# Side-chain swaps in a minibinder against FanB

The site on FanB, a regulatory protein from Escherichia coli, posed a problem of mixed chemistry. Its mostly helical surface set leucines and isoleucines among arginines, glutamines and tyrosines, so a binder had to cover nonpolar groups while compensating polar ones for the water they lost.

Target sequence: MYIDNYLIMRKINMEETILSLTSYQLRPGKVDKKQFVLLIDVSSIRSYKVINALEDYFVNGKNRKEICDNHKINQGYLSLKIRELQDISLRIYNISHCI

Starting minibinder, 79 residues: SEVEKVVKKFKRIGSKALAVANDPNASKNAFILAYSDLQLLYWEVADSDVANDPEVKKTLKKLQLIQMEVAIKFAERFQ

The predicted pose of the binder on its target:
Amino acid sequence: MYIDNYLIMRKINMEETILSLTSYQLRPGKVDKKQFVLLIDVSSIRSYKVINALEDYFVNGKNRKEICDNHKINQGYLSLKIRELQDISLRIYNISHCI
Amino acid sequence: SEVEKVVKKFKRIGSKALAVANDPNASKNAFILAYSDLQLLYWEVADSDVANDPEVKKTLKKLQLIQMEVAIKFAERFQ
């Protein structure tokens, strides 16, 4: 209630704000296969085991534990590689706003 | 414990995000990264074996409040 009044007073559009904060973000299970392939191509990631695990996460929407068990990948390592693709997506987003 | 690891990671990421929100010189990109770090932690915890632990649920509610604060400060500065 209090926060809603503040947003109205300041003329803050929260939906627009969240879209701006999240437009580059790769949502688990919602990444298009063609986009995923391009992200891998511009990355340094070349292991088929890792690529297949990341596809299961970003494209197919499997949870991290299932992926680690199926592909024999450490959860911490998978988290690092997930972050790596998120960082690439942000860099592409920032570049696209300079063109 | 895994619960303790979640809470510690939340405290680190949450305090860094609030520092960005409270920094008058923080860039637009710094806000985007702070929001993203919170979201990535949310997804990581939601996939974990401790997602239903009461302490973890409480931590996730705090995480969402920090995300809101970051978003509000972002809008105030850049919208």

All structures and outcomes here came from computation, not from measurement. The binder met FanB mainly through its second and third helices. Each variant was built on and compared with the best design so far, called the template.

## 1. p.Ile72Glu

Binder Ile72, in helix 3, lay against target Ile3, Leu7 and Met14. The p.Ile72Glu change was predicted to be neutral for binding, and the template stayed. Glutamate kept the Met14 contact and formed a salt bridge with target Arg10, which may have offset the lost nonpolar contact.

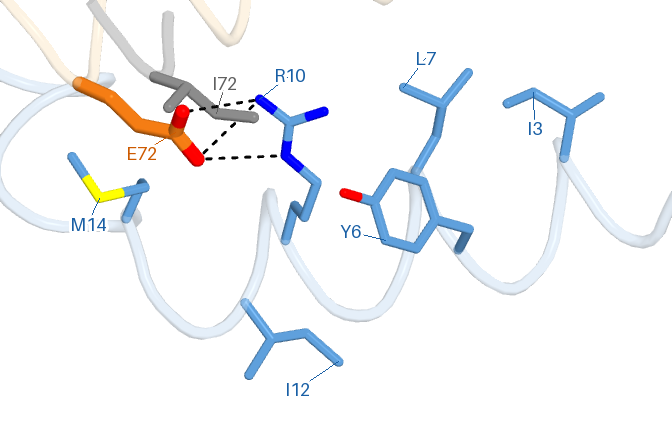
The p.Ile72Glu swap, with the old side chain gray, the new one orange, and target residues including Leu7, Arg10 and Met14 blue. Only one of the repeated predictions is pictured each time, with dashes for its possible hydrogen bonds; only those that persist from model to model count as bonds in the text.

## 2. p.Ser36Trp, p.Trp43Glu and p.Lys62Tyr

In binder helix 2, Ser36 hydrogen-bonded to target Tyr24, and Trp43 rested on target Gln25, Arg27 and Pro28. Lys62, in helix 3, had no lasting target contact. Once these swaps were introduced, the modelled interaction strengthened, and the variant became the template.

Trp36 hydrogen-bonded to the target's Leu21 backbone and covered its Tyr24, Gln25, Gln86 and Leu90. Glu43 hydrogen-bonded to target Tyr57, while Tyr62 found no steady partner. Fuller packing plausibly helped, though this variant could not apportion credit.

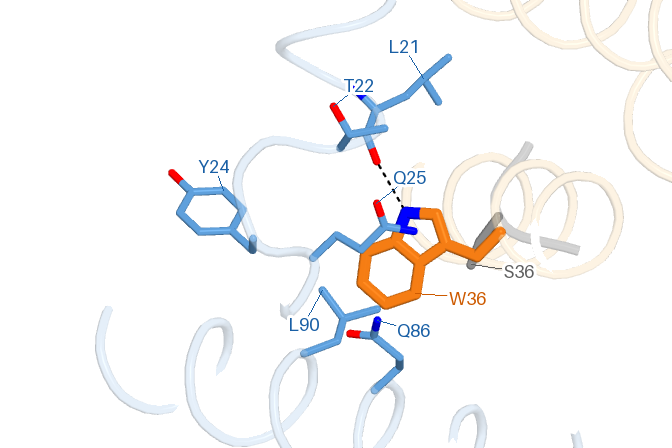
The p.Ser36Trp swap among target Leu21, Tyr24, Gln25, Gln86 and Leu90.

## 3. p.Ala71Leu

Binder Ala71, in helix 3, only grazed target Met14, Thr17 and Leu21. Carrying p.Ala71Leu, the design was predicted to be a weaker binder than the template and was dropped. Leucine engaged those residues and target Ile18, but binder Leu33 and Asp47 lost contacts in helix 2. The added bulk may have disturbed how the helices sat.

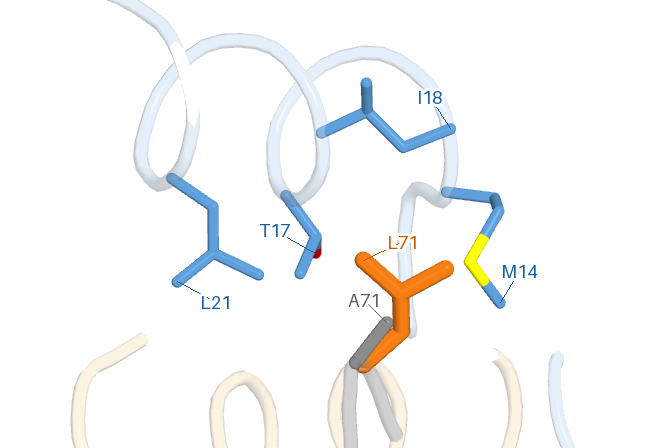
The p.Ala71Leu swap beside target Met14, Thr17, Ile18 and Leu21.

## 4. p.Leu40Asn

Binder Leu40, in helix 2, touched target Ile82 and Arg83. The p.Leu40Asn variant was expected to bind about as well as the template and was not kept. Asparagine hydrogen-bonded to target Arg64, while binder Trp36 lost its hold on target Leu21 and Tyr24. These effects possibly cancelled.

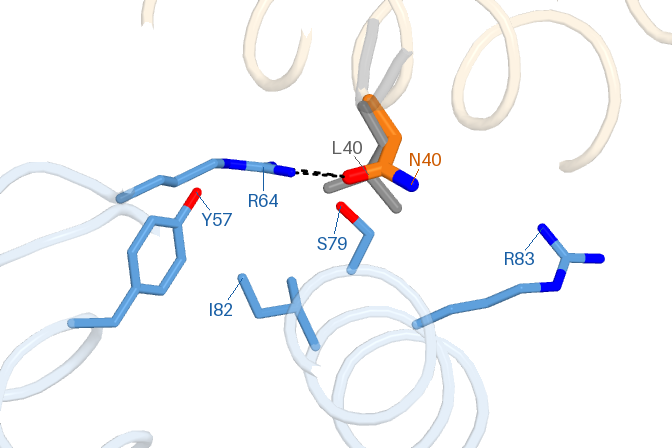
The p.Leu40Asn swap with target Arg64, Ser79, Ile82 and Arg83.

## 5. p.Trp36Ser

Binder Trp36 bonded to the target's Leu21 backbone and spanned its Tyr24, Gln25, Gln86 and Leu90. The computed binding outcome for p.Trp36Ser, compared with the template, was a loss, so tryptophan stayed. Serine recovered its hydrogen bond to target Tyr24 but gave up the broad packing. This reversion isolated position 36 and suggested that the ring had contributed in variant 2.

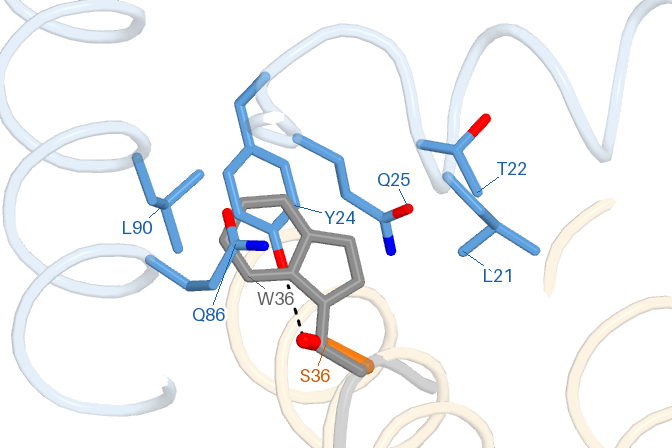
The p.Trp36Ser swap near target Leu21, Tyr24, Gln25 and Gln86.

## 6. p.Tyr35Ile

Binder Tyr35, in helix 2, leaned on target Leu21 and Thr22. With p.Tyr35Ile, the binder was expected to bind far less tightly, and the swap was discarded. Isoleucine scarcely reached either residue, and the binder shifted on the target. A shorter, branched side chain apparently could not replace the ring as a brace.

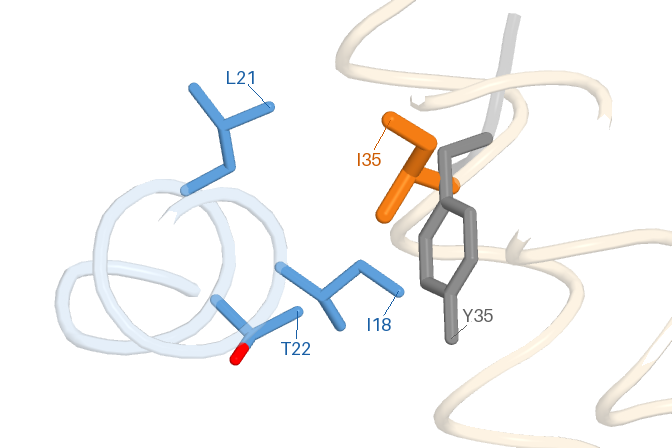
The p.Tyr35Ile swap facing target Ile18, Leu21 and Thr22.

## 7. p.Trp36Phe

Binder Trp36 still contacted target Tyr24, Gln25, Gln86, Leu90 and the Leu21 backbone. The p.Trp36Phe change helped predicted binding and entered the template. Phenylalanine lost the backbone hydrogen bond and settled against target Gln25, Ile82, Arg83 and Gln86. The smaller ring probably fitted the nonpolar parts of these side chains better, with fit mattering more than size.

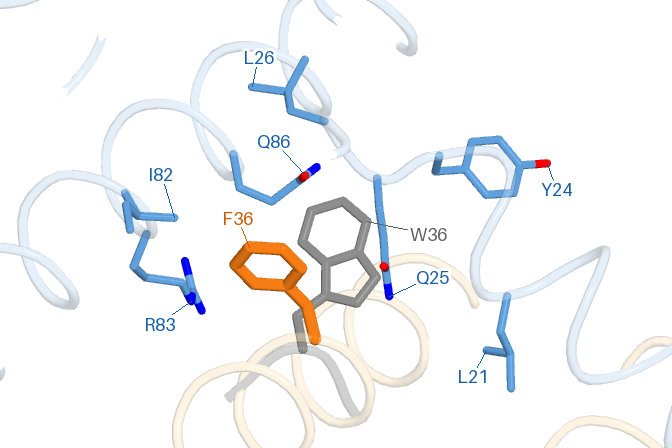
The p.Trp36Phe swap among target Gln25, Ile82, Arg83 and Gln86.

## 8. p.Phe36Trp, p.Leu40Asp and p.Glu76Lys

Binder Phe36 touched target Gln25, Ile82, Arg83 and Gln86, and binder Leu40 met target Ser79, Ile82 and Arg83. Glu76, in helix 3, hydrogen-bonded to target Tyr6 and formed a salt bridge with Arg10. Once these swaps were introduced, the modelled interaction weakened sharply, and none was kept.

Trp36 regained its backbone bond, Asp40 paired with target Arg64 and Arg83, and Lys76 held Tyr6 but lost Arg10. The new salt bridges apparently could not cover the combined costs.

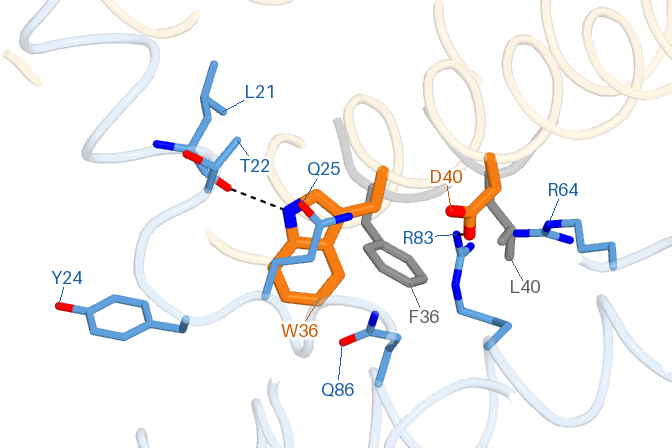
The p.Phe36Trp and p.Leu40Asp swaps with target Leu21, Gln25, Arg64 and Arg83.

## 9. p.Asn29Asp, p.Leu40Asn and p.Glu76Lys

Binder Asn29, in helix 2, touched target Leu90 and hydrogen-bonded to Asn94. Binder Leu40 lay on target Ser79, Ile82 and Arg83, while Glu76 held target Tyr6 and Arg10. Carrying these swaps, the design was predicted to be a much weaker binder and was set aside.

Asp29 kept the old contacts, and Asn40 bonded to target Arg64 and the Ser79 backbone. Lys76 put positive charge beside Arg10, a plausible penalty that was not isolated.

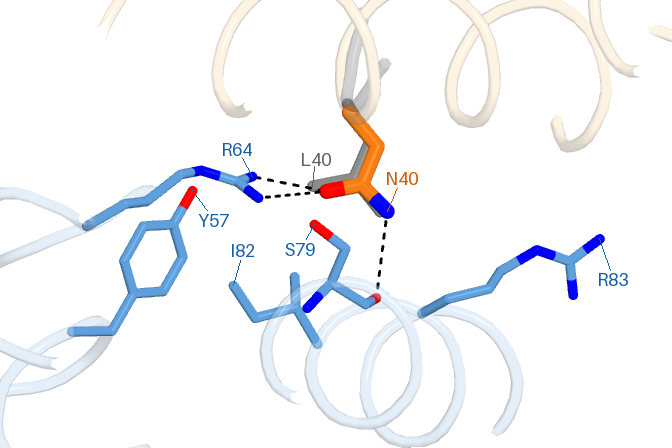
The p.Leu40Asn swap near target Tyr57, Arg64, Ser79 and Arg83.

## 10. p.Asn29Asp, p.Leu40Asp and p.Ile72Lys

Binder Asn29 contacted target Leu90 and Asn94; Leu40 met target Ser79, Ile82 and Arg83; and Ile72 covered target Leu7 and Met14. The variant was expected to bind far less tightly than the template, which stood. No reliable placement emerged, so contacts could not explain the result. Charging two nonpolar interface positions together may have been costly.

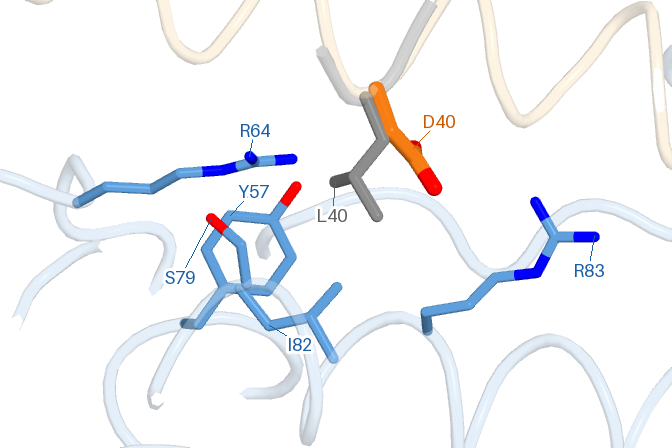
The p.Leu40Asp swap with target Arg64, Ser79, Ile82 and Arg83.

## 11. p.Asn29Asp

Binder Asn29, which touched target Leu90 and bonded to Asn94, was now changed alone. The computed binding outcome for p.Asn29Asp, relative to the template, was a loss, and asparagine stayed. Aspartate preserved both interactions, leaving no clear explanation in the contacts. The greater cost of stripping water from a carboxylate was one possibility.

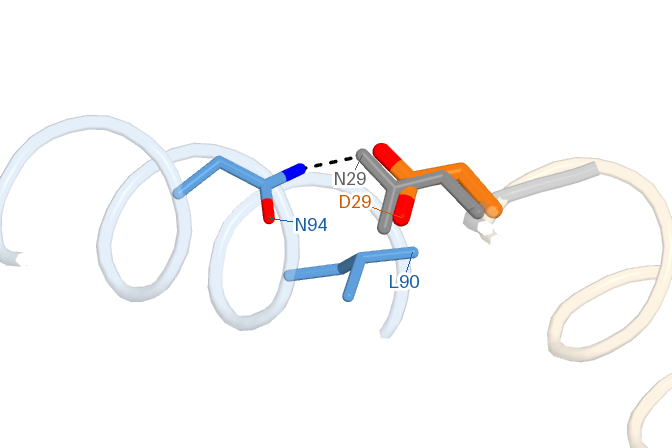
The p.Asn29Asp swap beside target Leu90 and Asn94.

## 12. p.Lys28Met, p.Leu33Glu and p.Asp37Ala

Along binder helix 2, Lys28 skimmed target Tyr24, Leu33 rested on target Arg83 and Leu90, and Asp37 formed a salt bridge with that arginine. With these swaps, the binder was expected to bind much less tightly, and all were dropped. Its position on FanB was too uncertain to interpret. Losing both nonpolar and ionic partners for Arg83 may have contributed.

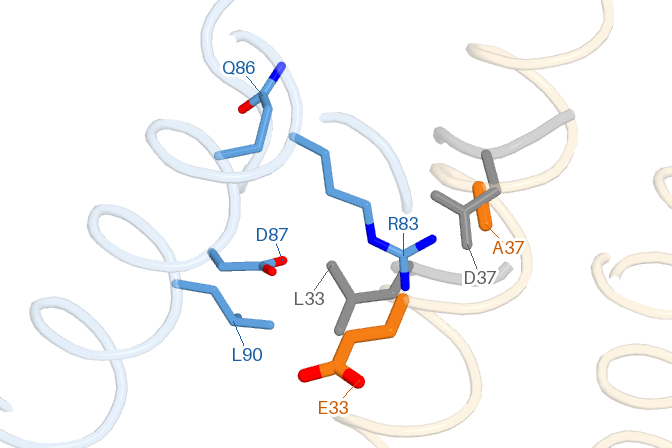
The p.Leu33Glu and p.Asp37Ala swaps with target Arg83, Gln86, Asp87 and Leu90.

## 13. p.Glu76Pro

Binder Glu76 hydrogen-bonded to target Tyr6 and paired with Arg10. The p.Glu76Pro change was neutral for predicted binding and was not adopted. Proline touched Arg10 without either polar interaction, suggesting that those bonds added little net benefit. So near the chain's end, its tendency to break helices probably mattered less.

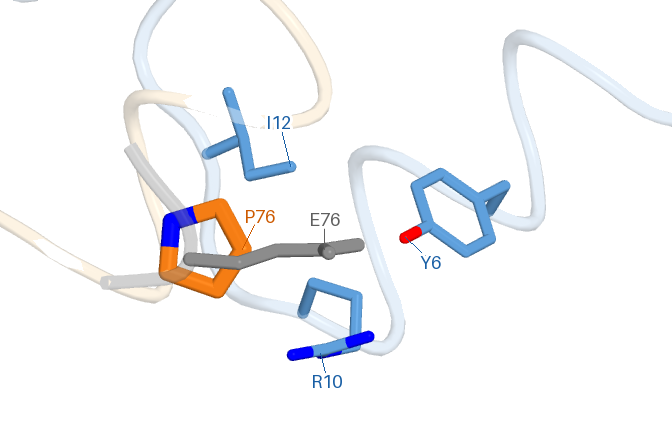
The p.Glu76Pro swap near target Tyr6, Arg10 and Ile12.

## 14. p.Leu40Asn

Binder Leu40, a helical turn from Phe36, lay against target Ser79, Ile82 and Arg83. Once p.Leu40Asn was introduced, the modelled interaction strengthened, and this variant became the template.

Asparagine hydrogen-bonded to target Arg64 and the Ser79 backbone. The same swap had been neutral beside Trp36, where the Ser79 bond was absent. The smaller neighbouring ring may have let the amide satisfy both partners.

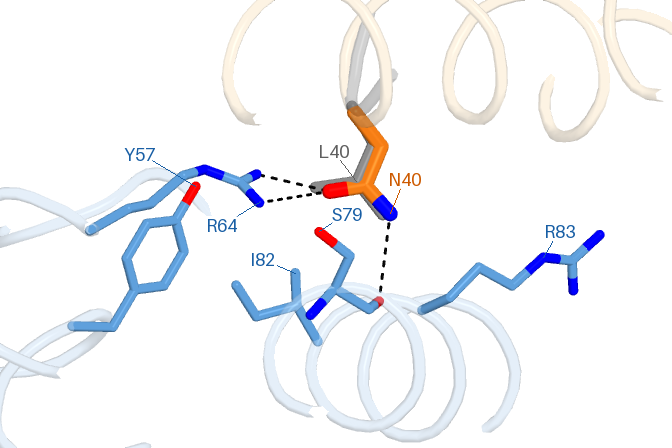
The p.Leu40Asn swap among target Arg64, Ser79, Ile82 and Arg83.

## 15. p.Glu44Asp

Binder Glu44, in helix 2, lay along target Gln75 and hydrogen-bonded to Ser79. Carrying p.Glu44Asp, the design was predicted to be a far weaker binder and was discarded. Aspartate bonded to both residues, so local contacts did not explain the drop. The shorter side chain may have pulled the helix out of place, since binder Leu33 and Asp47 lost interactions with target Arg83 and Lys65, respectively.

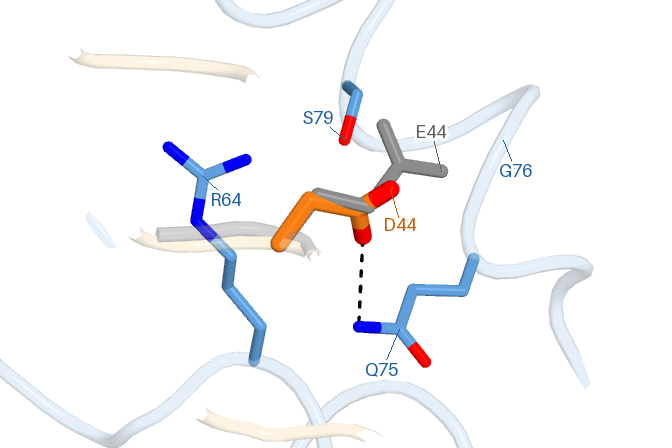
The p.Glu44Asp swap beside target Arg64, Gln75, Gly76 and Ser79.

## 16. p.Glu44Tyr

Binder Glu44, the partner of target Gln75 and Ser79, was next replaced with an aromatic residue. The p.Glu44Tyr variant was expected to bind much less tightly than the template, so glutamate remained. Tyrosine covered target Gln75 and Gly76 but lost the Ser79 bond. Together with the aspartate result, this suggested a need for both glutamate's reach and its hydrogen bonding.

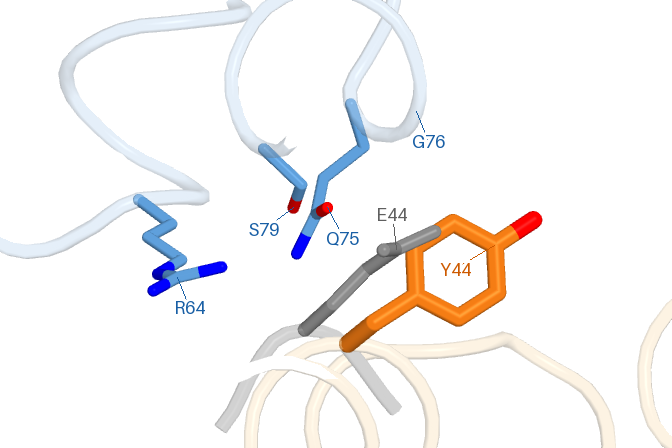
The p.Glu44Tyr swap facing target Gln75, Gly76 and Ser79.

## 17. p.Asn29Asp, p.Glu43Asp and p.Val70Ile

Binder Asn29 touched target Leu90, while Glu43 bonded to target Tyr57 and formed a salt bridge with Arg64. Val70, in helix 3, had no persistent target partner. The computed binding outcome against the template was a large loss, and nothing was carried forward.

Asp29 bonded to target Asn94, Asp43 hardly reached Tyr57 or Arg64, and Ile70 remained unengaged. Shortening the acid at 43 plausibly added to the penalty already seen for Asp29.

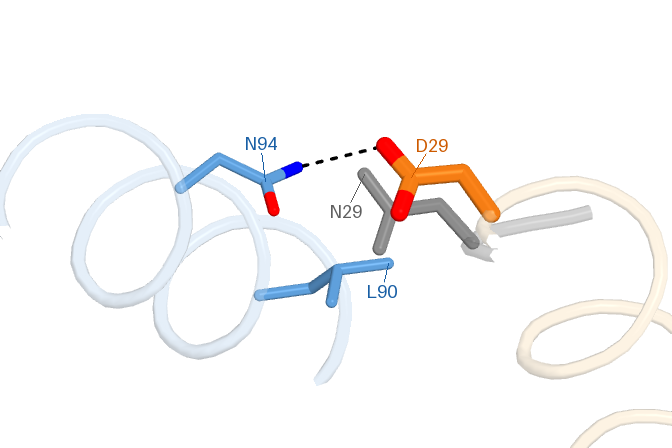
The p.Asn29Asp swap with target Leu90 and Asn94.

## 18. p.Asn29Asp, p.Ile72Lys and p.Glu76Lys

Binder Asn29 met target Leu90, Ile72 covered target Leu7 and Met14, and Glu76 engaged target Tyr6, Arg10 and Ile12. With these swaps, the binder was expected to bind less tightly, and the template stood.

Asp29 added a bond to target Asn94, Lys72 traded nonpolar contacts for a place near positively charged Arg10, and Lys76 had no steady partner. Repulsion was plausible, but Asp29 alone had already been unfavourable.

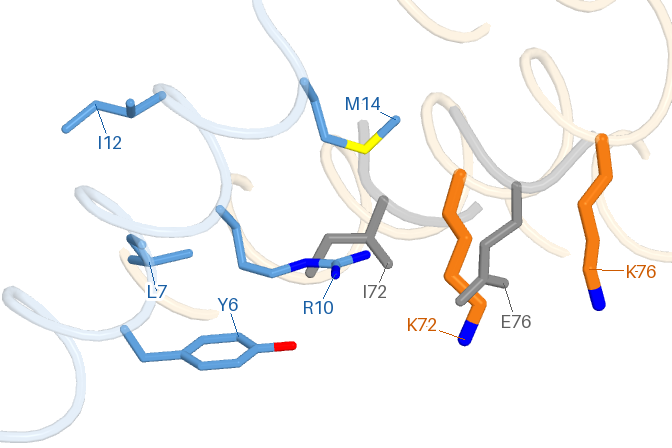
The p.Ile72Lys and p.Glu76Lys swaps near target Tyr6, Leu7, Arg10 and Met14.

## 19. p.Phe36Gln, p.Asp47Trp and p.Ala75Leu

Binder Phe36 rested on target Gln25, Arg83 and Gln86. Asp47, also in helix 2, bonded to the backbone of target Arg64 and Lys65 and, through its own backbone, to target Gln75. Ala75, in helix 3, touched target Ile12 and Thr17.

The combined change hurt predicted binding severely and was rejected. No dependable arrangement of the complex emerged, so the lost ring, the lost carboxylate and crowding all remained possible causes.

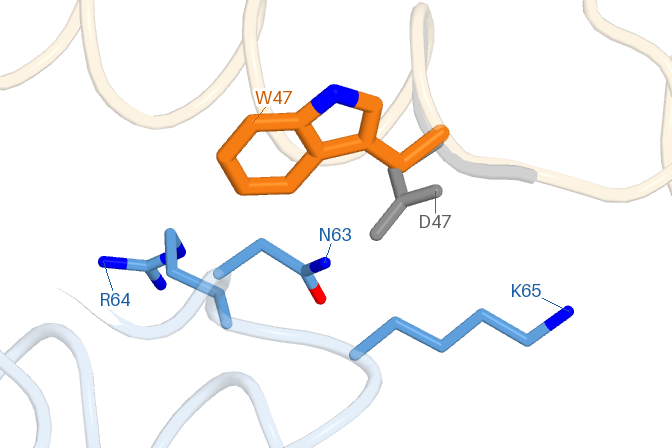
The p.Asp47Trp swap beside target Asn63, Arg64 and Lys65, with the old binder laid onto the new pose.

## The resulting design

The best design was variant 14, predicted to bind far better than the start. It carried p.Ser36Phe, p.Leu40Asn, p.Trp43Glu and p.Lys62Tyr, although the last two were never tested alone.

Final sequence: SEVEKVVKKFKRIGSKALAVANDPNASKNAFILAYFDLQNLYEEVADSDVANDPEVKKTLKYLQLIQMEVAIKFAERFQ

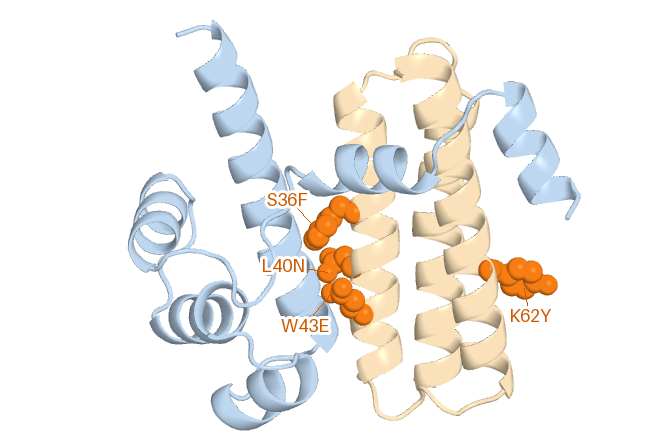
The final complex, with the target pale blue, the binder pale orange and side chains that differ from the start as orange spheres.

## What FanB wanted from a binder

The predictions favoured an interface carried mainly by binder helix 2, with aromatic packing next to a polar network. Tyrosine suited position 35, against target Leu21 and Thr22. At 36, phenylalanine outperformed tryptophan, which outperformed serine. With that phenylalanine present, asparagine was preferred at 40, linking target Arg64 and Ser79, and glutamate was strongly preferred at 44. Binder Leu33 and Asp37 around target Arg83, and binder Glu43 and Asp47 around target Arg64, also looked worth keeping, though only combined swaps tested them.

Binder helix 3 tolerated glutamate at 72 and proline at 76, but favoured small alanine over leucine at 71. The predictions also argued against aspartate at 29, isoleucine at 35, a shorter acid or bulky ring at 44 and, less certainly, lysines near target Arg10. Overall, they favoured side chains whose length and shape suited both the target and their own neighbours over those that merely added contacts.